Side-chain swaps in an antibody Fv modelled against glutaredoxin

The target was glutaredoxin from Gammaproteobacteria.

Target sequence: MKNIKVLGSGCANCRKTCQVIEEVAFDAGETIQLEKVDAIEEIARYGILRTPGVVMDGKVVHSGGVPEREKVAQWFAHH

Starting antibody Fv: VH: QVQLVQSGAEVKKPGASVKVSCKAFGYKFFGYNIHWVRQAPGQGLEWVGWIFPVMGKTNYAQKFQGRVTMTRDTSISTAYMELSRLRSDDTAVYYCARLVGRKEGDNIWGQGTMVTVSS VL: DIQMTQSPSSVSASVGDRVTIACRASESIDDYLNWYQQRPGKAPQLLIYAASTLKSGVPSRFSGSGSGTDFTLTINSLQPEDFATYYCQQSRLRSFTFGGGTKLEIK

A model of the two together, with the target as the first chain:
């Protein structure tokens, strides 16, 4: 199971990012635990300059804008 | 336009193998899984499995485990389904498809490939 | 594997009739249920996804309902183009399963 945090203020781009991640995980047959993180202090801990940010299993995999579906798919191909 | 184009009809003898191709057009092949679904003459739809092109991960229906192999070549946006140890009840039209889960996306079916298995 | 039981296996009806087709899952699939229409010699076409949501461009005479294990497809005021075979399909994670189909024939 992959633990994924989406970092951001809950804006439309953050919601779209969650949707893309869920859709790709579904297609890949991967089980995920997805958490939305909007606390500024917690977001700052990851060193993200632009939101939405994405953290997978403790590692930052994305910062800024809604990730492309292809990029998200590659997260599941590694690890 | 988004479409899936399959290889042509095949006639095989029992015990042989068949490999059907499915070429994707008009979308980023890499990012969407491809399902294979078959339909014997006069019968219903039967799910065979899916492949996810990014990693080549597959999931096969239990009935086909050990006889089906799904592969892809991302450089030519093409998925393949190979079925081995053919028998007469494998005679069917084989479709490749993008299927939707819970949200509207492109639901796209290839034109089908007739595979006939006869002695 | 989740089994999908579809009924009836066939139905005869006239243009203008209302038809209801049932689909039952062997365990809960929440709303992960799709409905397809297949005309002879053609690939299946999606009508409804998420149990009740019409795909863009599908006529409003089609409707779907249900969640969990029991689902229905309803066709109001049948048109000549609606005589086809209909399939339900569960799309819950990892595997997909189709119902046995319902052939809708002209009376």
């Amino acid at each position: 199971m992959k633990n994924i945090k989406v970092l951001g203020s809950g804006c439309a781009n953050c919601r779209k990012t969650c949707q893309v991640i869920e859709e790709v995980a579904f297609d890949a047959g991967e089980t995920i635990q997805l958490e939305k993180v909007d606390a500024i202090e917690e977001i700052a801990r990851y060193g993200i300059l632009r939101t939405p940010g994405v953290v997978m299993d403790g590692k930052v995999v994305h910062s800024g804008g809604v990730p492309e579906r292809e990029k998200v798919a590659q997260w599941f191909a590694h690890h | 336009q988004v479409q899936l184009v399959q290889s042509g009809a095949e006639v095989k003898k029992p015990g042989a193998s068949v490999k059907v191709s499915c070429k994707a057009f008009g979308y980023k092949f890499f990012g969407y899984n491809i399902h294979w679904v078959r339909q014997a003459p006069g019968q219903g739809l039967e799910w065979v499995g899916w492949i996810f092109p990014v990693m080549g991960k597959t999931n096969y229906a239990q009935k086909f485990q050990g006889r089906v192999t799904m592969t892809r070549d991302t450089s030519i946006s093409t998925a393949y389904m190979e079925l081995s140890r053919l028998r007469s009840d494998d005679t069917a039209v084989y479709y490749c498809a993008r299927l939707v889960g819970r949200k509207e996306g492109d639901n796209i079916w290839g034109q089908g490939t007739m595979v006939t298995v006869s002695s | 594997d989740i089994q999908m039981t579809q009924s009836p296996s066939s139905v005869s009806a006239s243009v203008g009739d209302r038809v209801t087709i049932a689909c039952r899952a062997s365990e809960s699939i929440d709303d992960y249920l799709n409905w397809y229409q297949q005309r002879p010699g053609k690939a299946p076409q999606l009508l409804i996804y998420a149990a009740s949501t019409l795909k863009s461009g599908v006529p409003s005479r089609f409707s779907g309902s249900g969640s969990g294990t029991d689902f229905t497809l309803t066709i109001n005021s049948l048109q000549p183009e609606d005589f086809a075979t209909y399939y339900c399909q569960q799309s819950r994670l990892r595997s997909f399963t189709f119902g046995g189909g319902t052939k809708l024939e002209i009376k």

All structures and outcomes described here came from computation, and none was measured in an experiment.

The first design made the swap H:Y32H in the starting Fv, which served as the template until a better design replaced it (H: and L: mark the binder's heavy and light chains, each numbered sequentially, and target residues have no prefix). H:Tyr32, in CDR-H1, lay against the target's Arg69. With this swap, affinity was predicted to stay about where it was, and the template was unchanged. Histidine kept the packing and added a hydrogen bond to Arg69, suggesting that one flat ring could stand in for another beside the arginine.

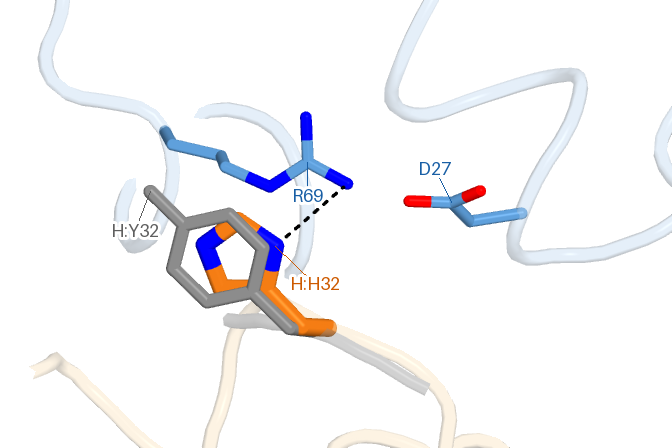
The H:Y32H swap, with the old side chain in gray, the new one in orange, and target residues Asp27 and Arg69 in blue. The close-ups each come from a single predicted structure, whose polar contacts are dashed; the text follows the consensus of the predictions, so the two can differ.

The next design carried H:V54F in CDR-H2, where valine rested on Ala73 and Gln74 of a target helix. The computed effect on binding, judged against the template, was a reduction. Phenylalanine could not be placed reliably, so its contacts were unknown, but the ring may have been too large for a position so close to the helix.

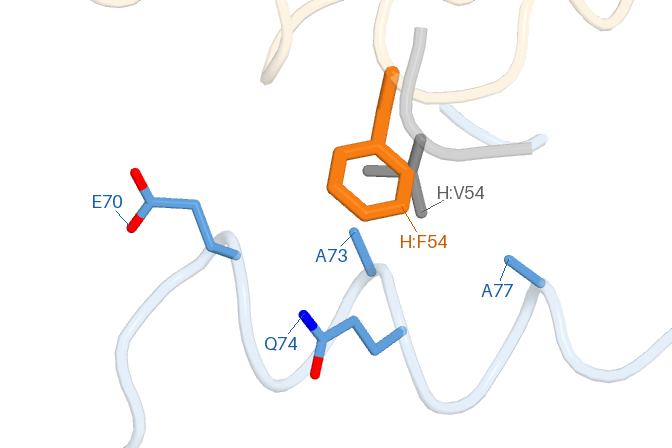
The H:V54F swap with target residues Glu70, Ala73, Gln74 and Ala77.

The swap H:Y32E put glutamate in place of the tyrosine that lay against Arg69. Modelled binding dropped, and no dependable pose emerged. Although a carboxylate can pair with arginine, the opposite charge apparently did not make up for the lost ring, and the nearby Asp27 may have repelled it.

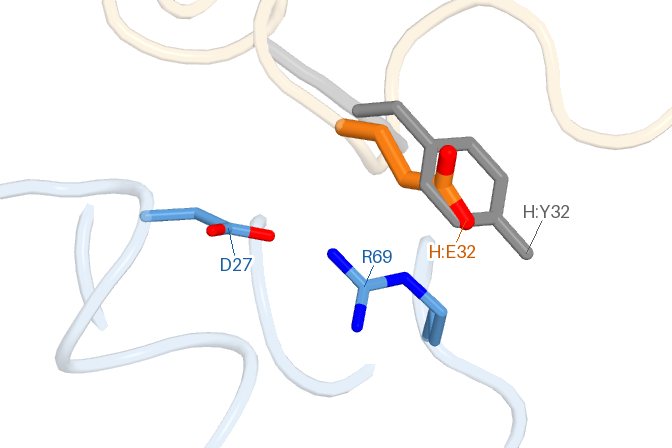
The H:Y32E swap beside the target's Asp27 and Arg69.

In CDR-L3, L:S91V replaced a serine that only grazed Phe26. The swap appeared neutral in the prediction and was not carried forward. Valine did pack against Phe26, and H:Lys103 came into contact with Glu23, but these additions seemed to be worth little.

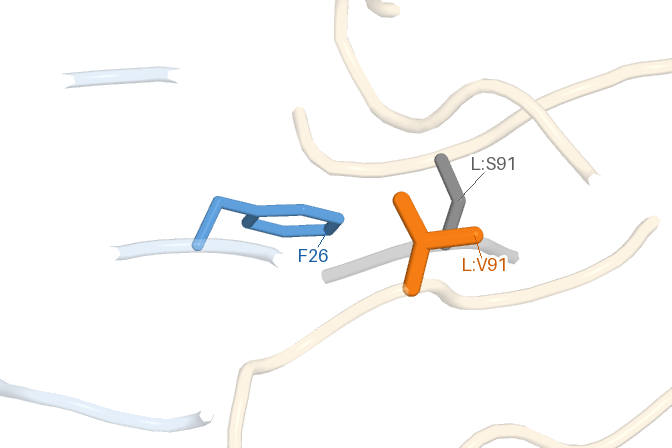
The L:S91V swap next to the target's Phe26.

With H:Y32A, the side chain resting on Arg69 was cut back to a methyl group. This was predicted to disfavor binding. The resulting geometry was uncertain, but since alanine brought no charge, the loss of the ring's broad surface was probably a penalty in itself.

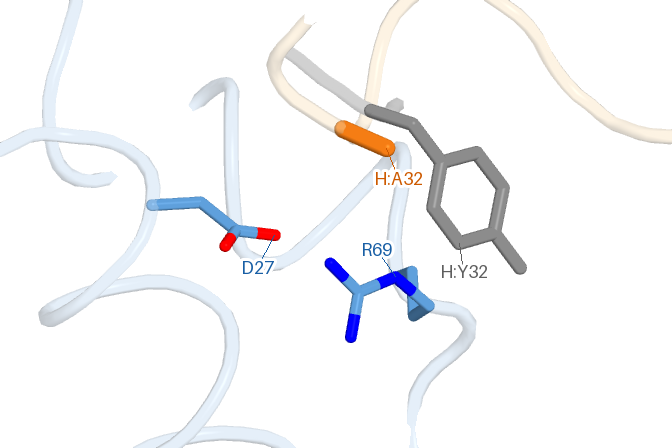
The H:Y32A swap with target residues Asp27 and Arg69.

Another design, H:Y32D, exchanged the same tyrosine on Arg69 for aspartate. In this case affinity was expected to decrease. The model gave no trustworthy placement, though the likely reasons were those suggested for glutamate: no flat face for the arginine, and an added negative charge near Asp27.

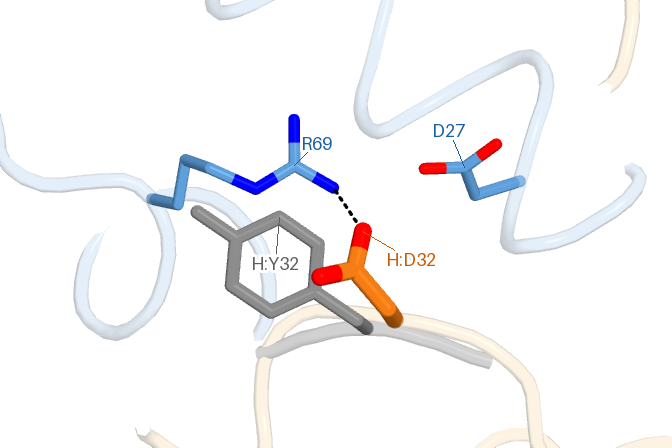
The H:Y32D swap near Asp27 and Arg69 of the target.

One position along CDR-H1, H:N33E replaced an asparagine that packed against Asp27 and formed a hydrogen bond to its backbone. Relative to the template, the predicted effect was weaker binding. The glutamate's position remained unsettled. An amide can donate a hydrogen bond to a backbone carbonyl whereas a carboxylate cannot, so the swap plausibly removed that bond while bringing like charges together.

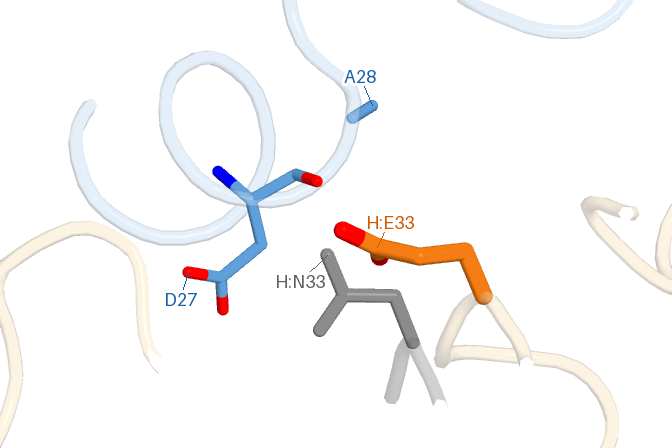
The H:N33E swap with the target's Asp27 and Ala28.

The swap H:V54H introduced histidine where valine touched Ala73 and Gln74. Computed binding fell, and the starting Fv remained the template. No reliable contacts could be assigned. Since a polar ring and a nonpolar one had both fared worse than valine, size or shape seemed a likelier cause than polarity.

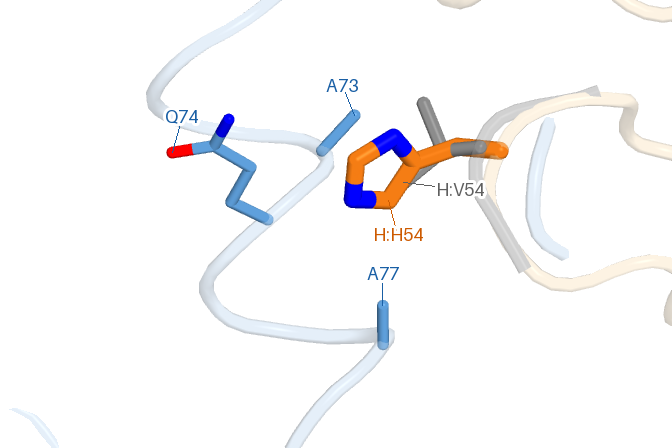
The H:V54H swap beside target residues Ala73, Gln74 and Ala77.

The neighboring swap H:M55S shortened a CDR-H2 methionine that lay on Phe76 and Ala77, at the end of the same helix. In the model it appeared to boost binding greatly, and this design became the template. Serine itself hardly reached either residue, but H:Phe52 now met Phe76, H:Val54 met Ala77, and H:Lys28 formed a salt bridge with Glu70. Meanwhile H:Phe30 lost touch with Gln74, and H:Lys57 lost its salt bridge to Glu30. The methionine had probably acted as a spacer, and a small residue let its neighbors settle closer to the helix.

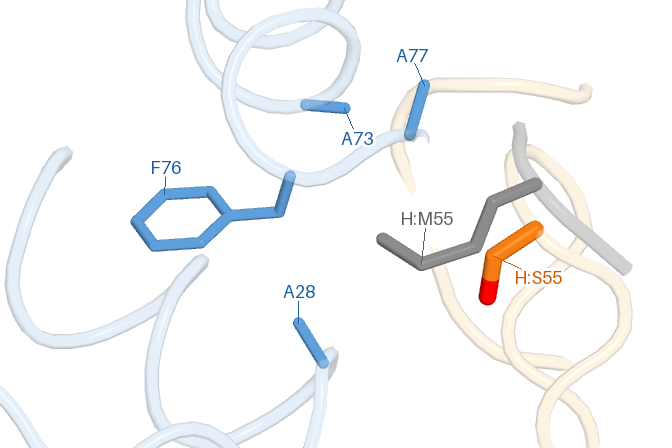
The H:M55S swap with target residues Ala28, Ala73, Phe76 and Ala77.

On the template containing H:Ser55, H:Y32N replaced the tyrosine against Arg69 with asparagine. The swap was computed to disfavor binding. Asparagine packed against Arg69 and hydrogen-bonded to it, and the salt bridge from H:Lys57 to Glu30 returned. However, H:Phe30 parted from Glu70, H:Phe52 from Phe76, and H:Arg102 from Phe26. Histidine had made the same kinds of contact with Arg69 at no cost, which pointed to the aromatic ring, more than the hydrogen bond, as the useful feature.

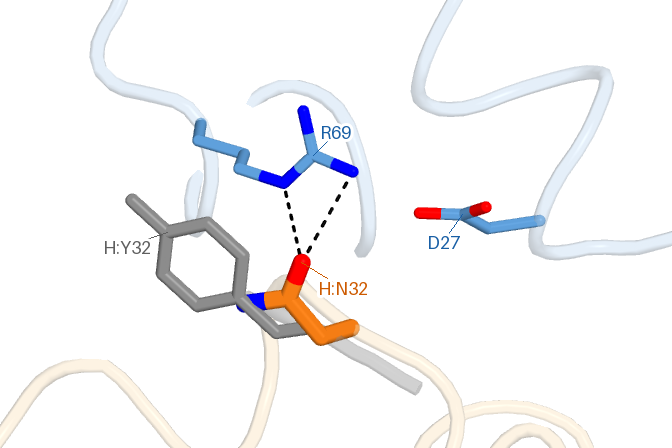
The H:Y32N swap alongside the target's Asp27 and Arg69.

In CDR-H3, H:R102W put tryptophan in place of an arginine that touched Glu23 and Phe26. Given this swap, affinity was predicted to decline. Tryptophan lay against Glu22 and Glu23 and no longer reached Phe26, while the salt bridge between H:Lys28 and Glu70 disappeared. A flexible, positive side chain probably suited this acidic stretch of helix better than a bulky neutral ring.

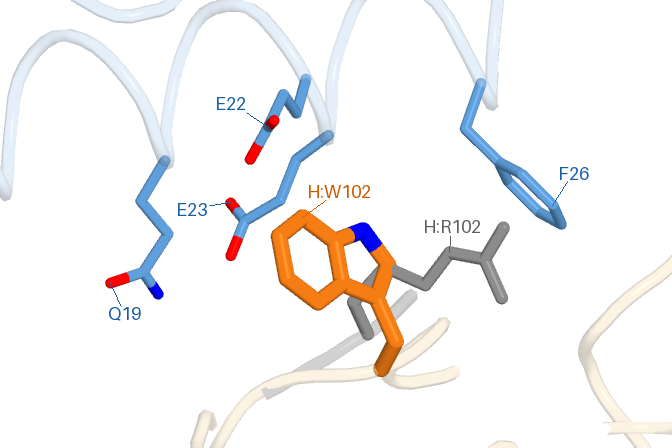
The H:R102W swap with target residues Gln19, Glu22, Glu23 and Phe26.

The swap H:F30L changed a CDR-H1 phenylalanine that rested on Glu70. Its modelled effect on binding, compared with the template, was an improvement, and it was carried forward with H:M55S. Leucine kept the contact with Glu70, although H:Lys28 lost its salt bridge to that residue and H:Trp50 lost contact with Gly29. The contacts did not explain the gain, though a smaller aliphatic group may simply have fitted more easily.

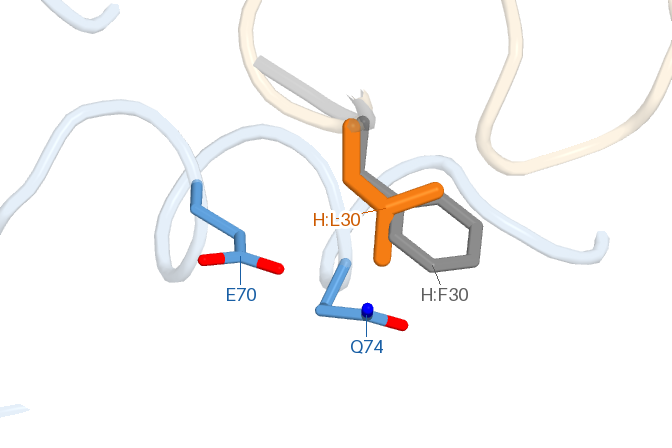
The H:F30L swap beside the target's Glu70 and Gln74.

Nearby in CDR-H1, H:K28R replaced a lysine that, in the new template, packed against Glu70. The swap appeared neutral for predicted binding, and lysine was retained. Arginine kept the packing and formed a salt bridge with Glu70, and H:Trp50 touched Gly29 again. Surface ion pairs must compete with water, which may be why this one brought no clear benefit.

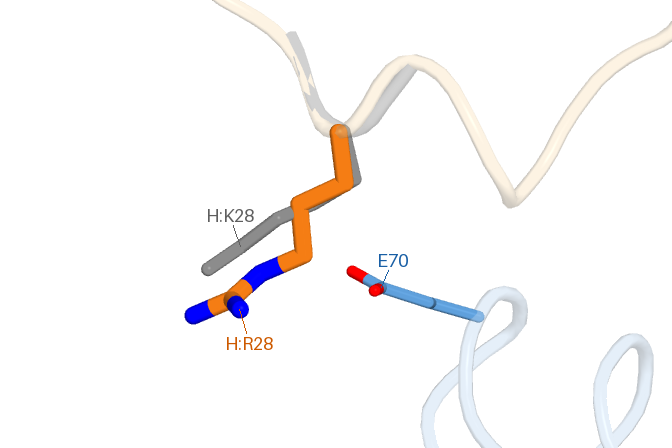
The H:K28R swap next to the target's Glu70.

In CDR-H2, H:F52M replaced a phenylalanine that touched Asp27 and Ala28 on one target helix and Ala73 and Phe76 on another. This was predicted to disfavor binding strongly. Methionine kept all of those partners except Asp27. Elsewhere, H:Lys57 lost its hydrogen bond to the backbone of Gly29, and L:Arg94 lost both its packing on Phe26 and its hydrogen bond to the backbone of Glu30. A new salt bridge from H:Lys28 to Glu68 and contact between L:Tyr32 and Phe26 did not compensate. The rigid ring probably seated the Fv across both helices in a way that a flexible chain could not.

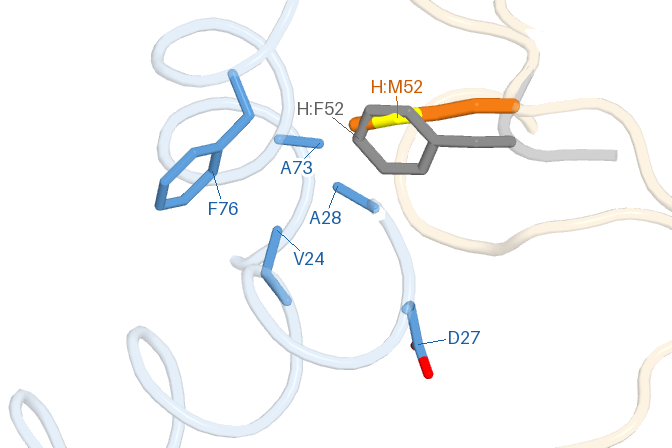
The H:F52M swap among target residues Val24, Asp27, Ala28, Ala73 and Phe76.

The swap H:E104N altered a CDR-H3 glutamate that had no lasting contact with the target. Predicted binding rose, and the swap was kept. Asparagine packed against Glu23, probably because removing the negative charge let this position approach an acidic surface that had repelled it.

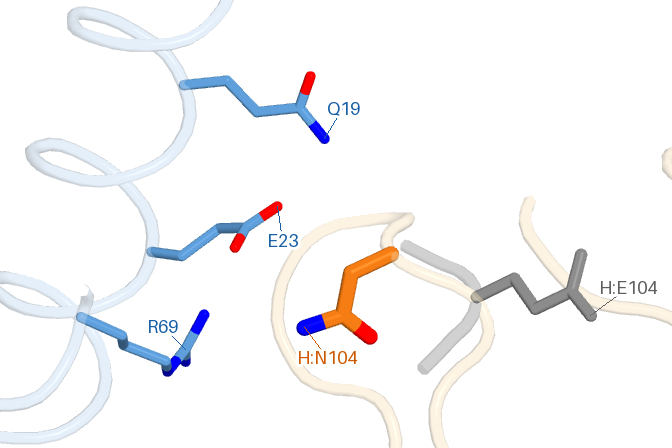
The H:E104N swap with target residues Gln19, Glu23 and Arg69.

The best design overall combined H:M55S, H:F30L and H:E104N. Its predicted binding ranked far above that of the starting Fv, and its interface was modelled with confidence.

Final antibody Fv: VH: QVQLVQSGAEVKKPGASVKVSCKAFGYKFLGYNIHWVRQAPGQGLEWVGWIFPVSGKTNYAQKFQGRVTMTRDTSISTAYMELSRLRSDDTAVYYCARLVGRKNGDNIWGQGTMVTVSS VL: DIQMTQSPSSVSASVGDRVTIACRASESIDDYLNWYQQRPGKAPQLLIYAASTLKSGVPSRFSGSGSGTDFTLTINSLQPEDFATYYCQQSRLRSFTFGGGTKLEIK

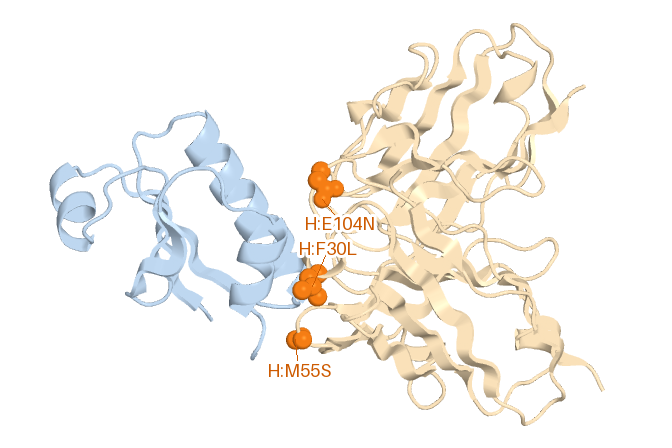
The whole final complex, with the target in pale blue, the binder in pale orange, and the side chains that differ from the start as orange spheres.

Taken together, the predictions favored a binder that spanned both target helices and followed the loop at Gly29 and Glu30. At its center was the ring of H:Phe52, which methionine could not replace. Beside it, compact residues were preferred against the stretch from Ala73 to Ala77, with valine at H:54 and especially serine at H:55. Arg69 was best met by an aromatic ring at H:32, either tyrosine or histidine, and Glu70 by leucine at H:30, with lysine or arginine serving about equally at H:28.

On the other helix, the predictions favored neutral amides at H:33 and H:104, facing Asp27 and Glu23 respectively, and arginine at H:102 across Glu23 and Phe26. In the final model, H:Lys57 and L:Arg94 hydrogen-bonded to the target's backbone while H:Trp50 and L:Phe96 lay on Gly29 and Phe26, although no swap tested these positions. The changes to avoid, by these predictions, were acidic side chains at H:32, H:33 and H:104, large rings at H:54 and H:102, a long methionine at H:55, and loss of the aromatic ring at H:32 or H:52.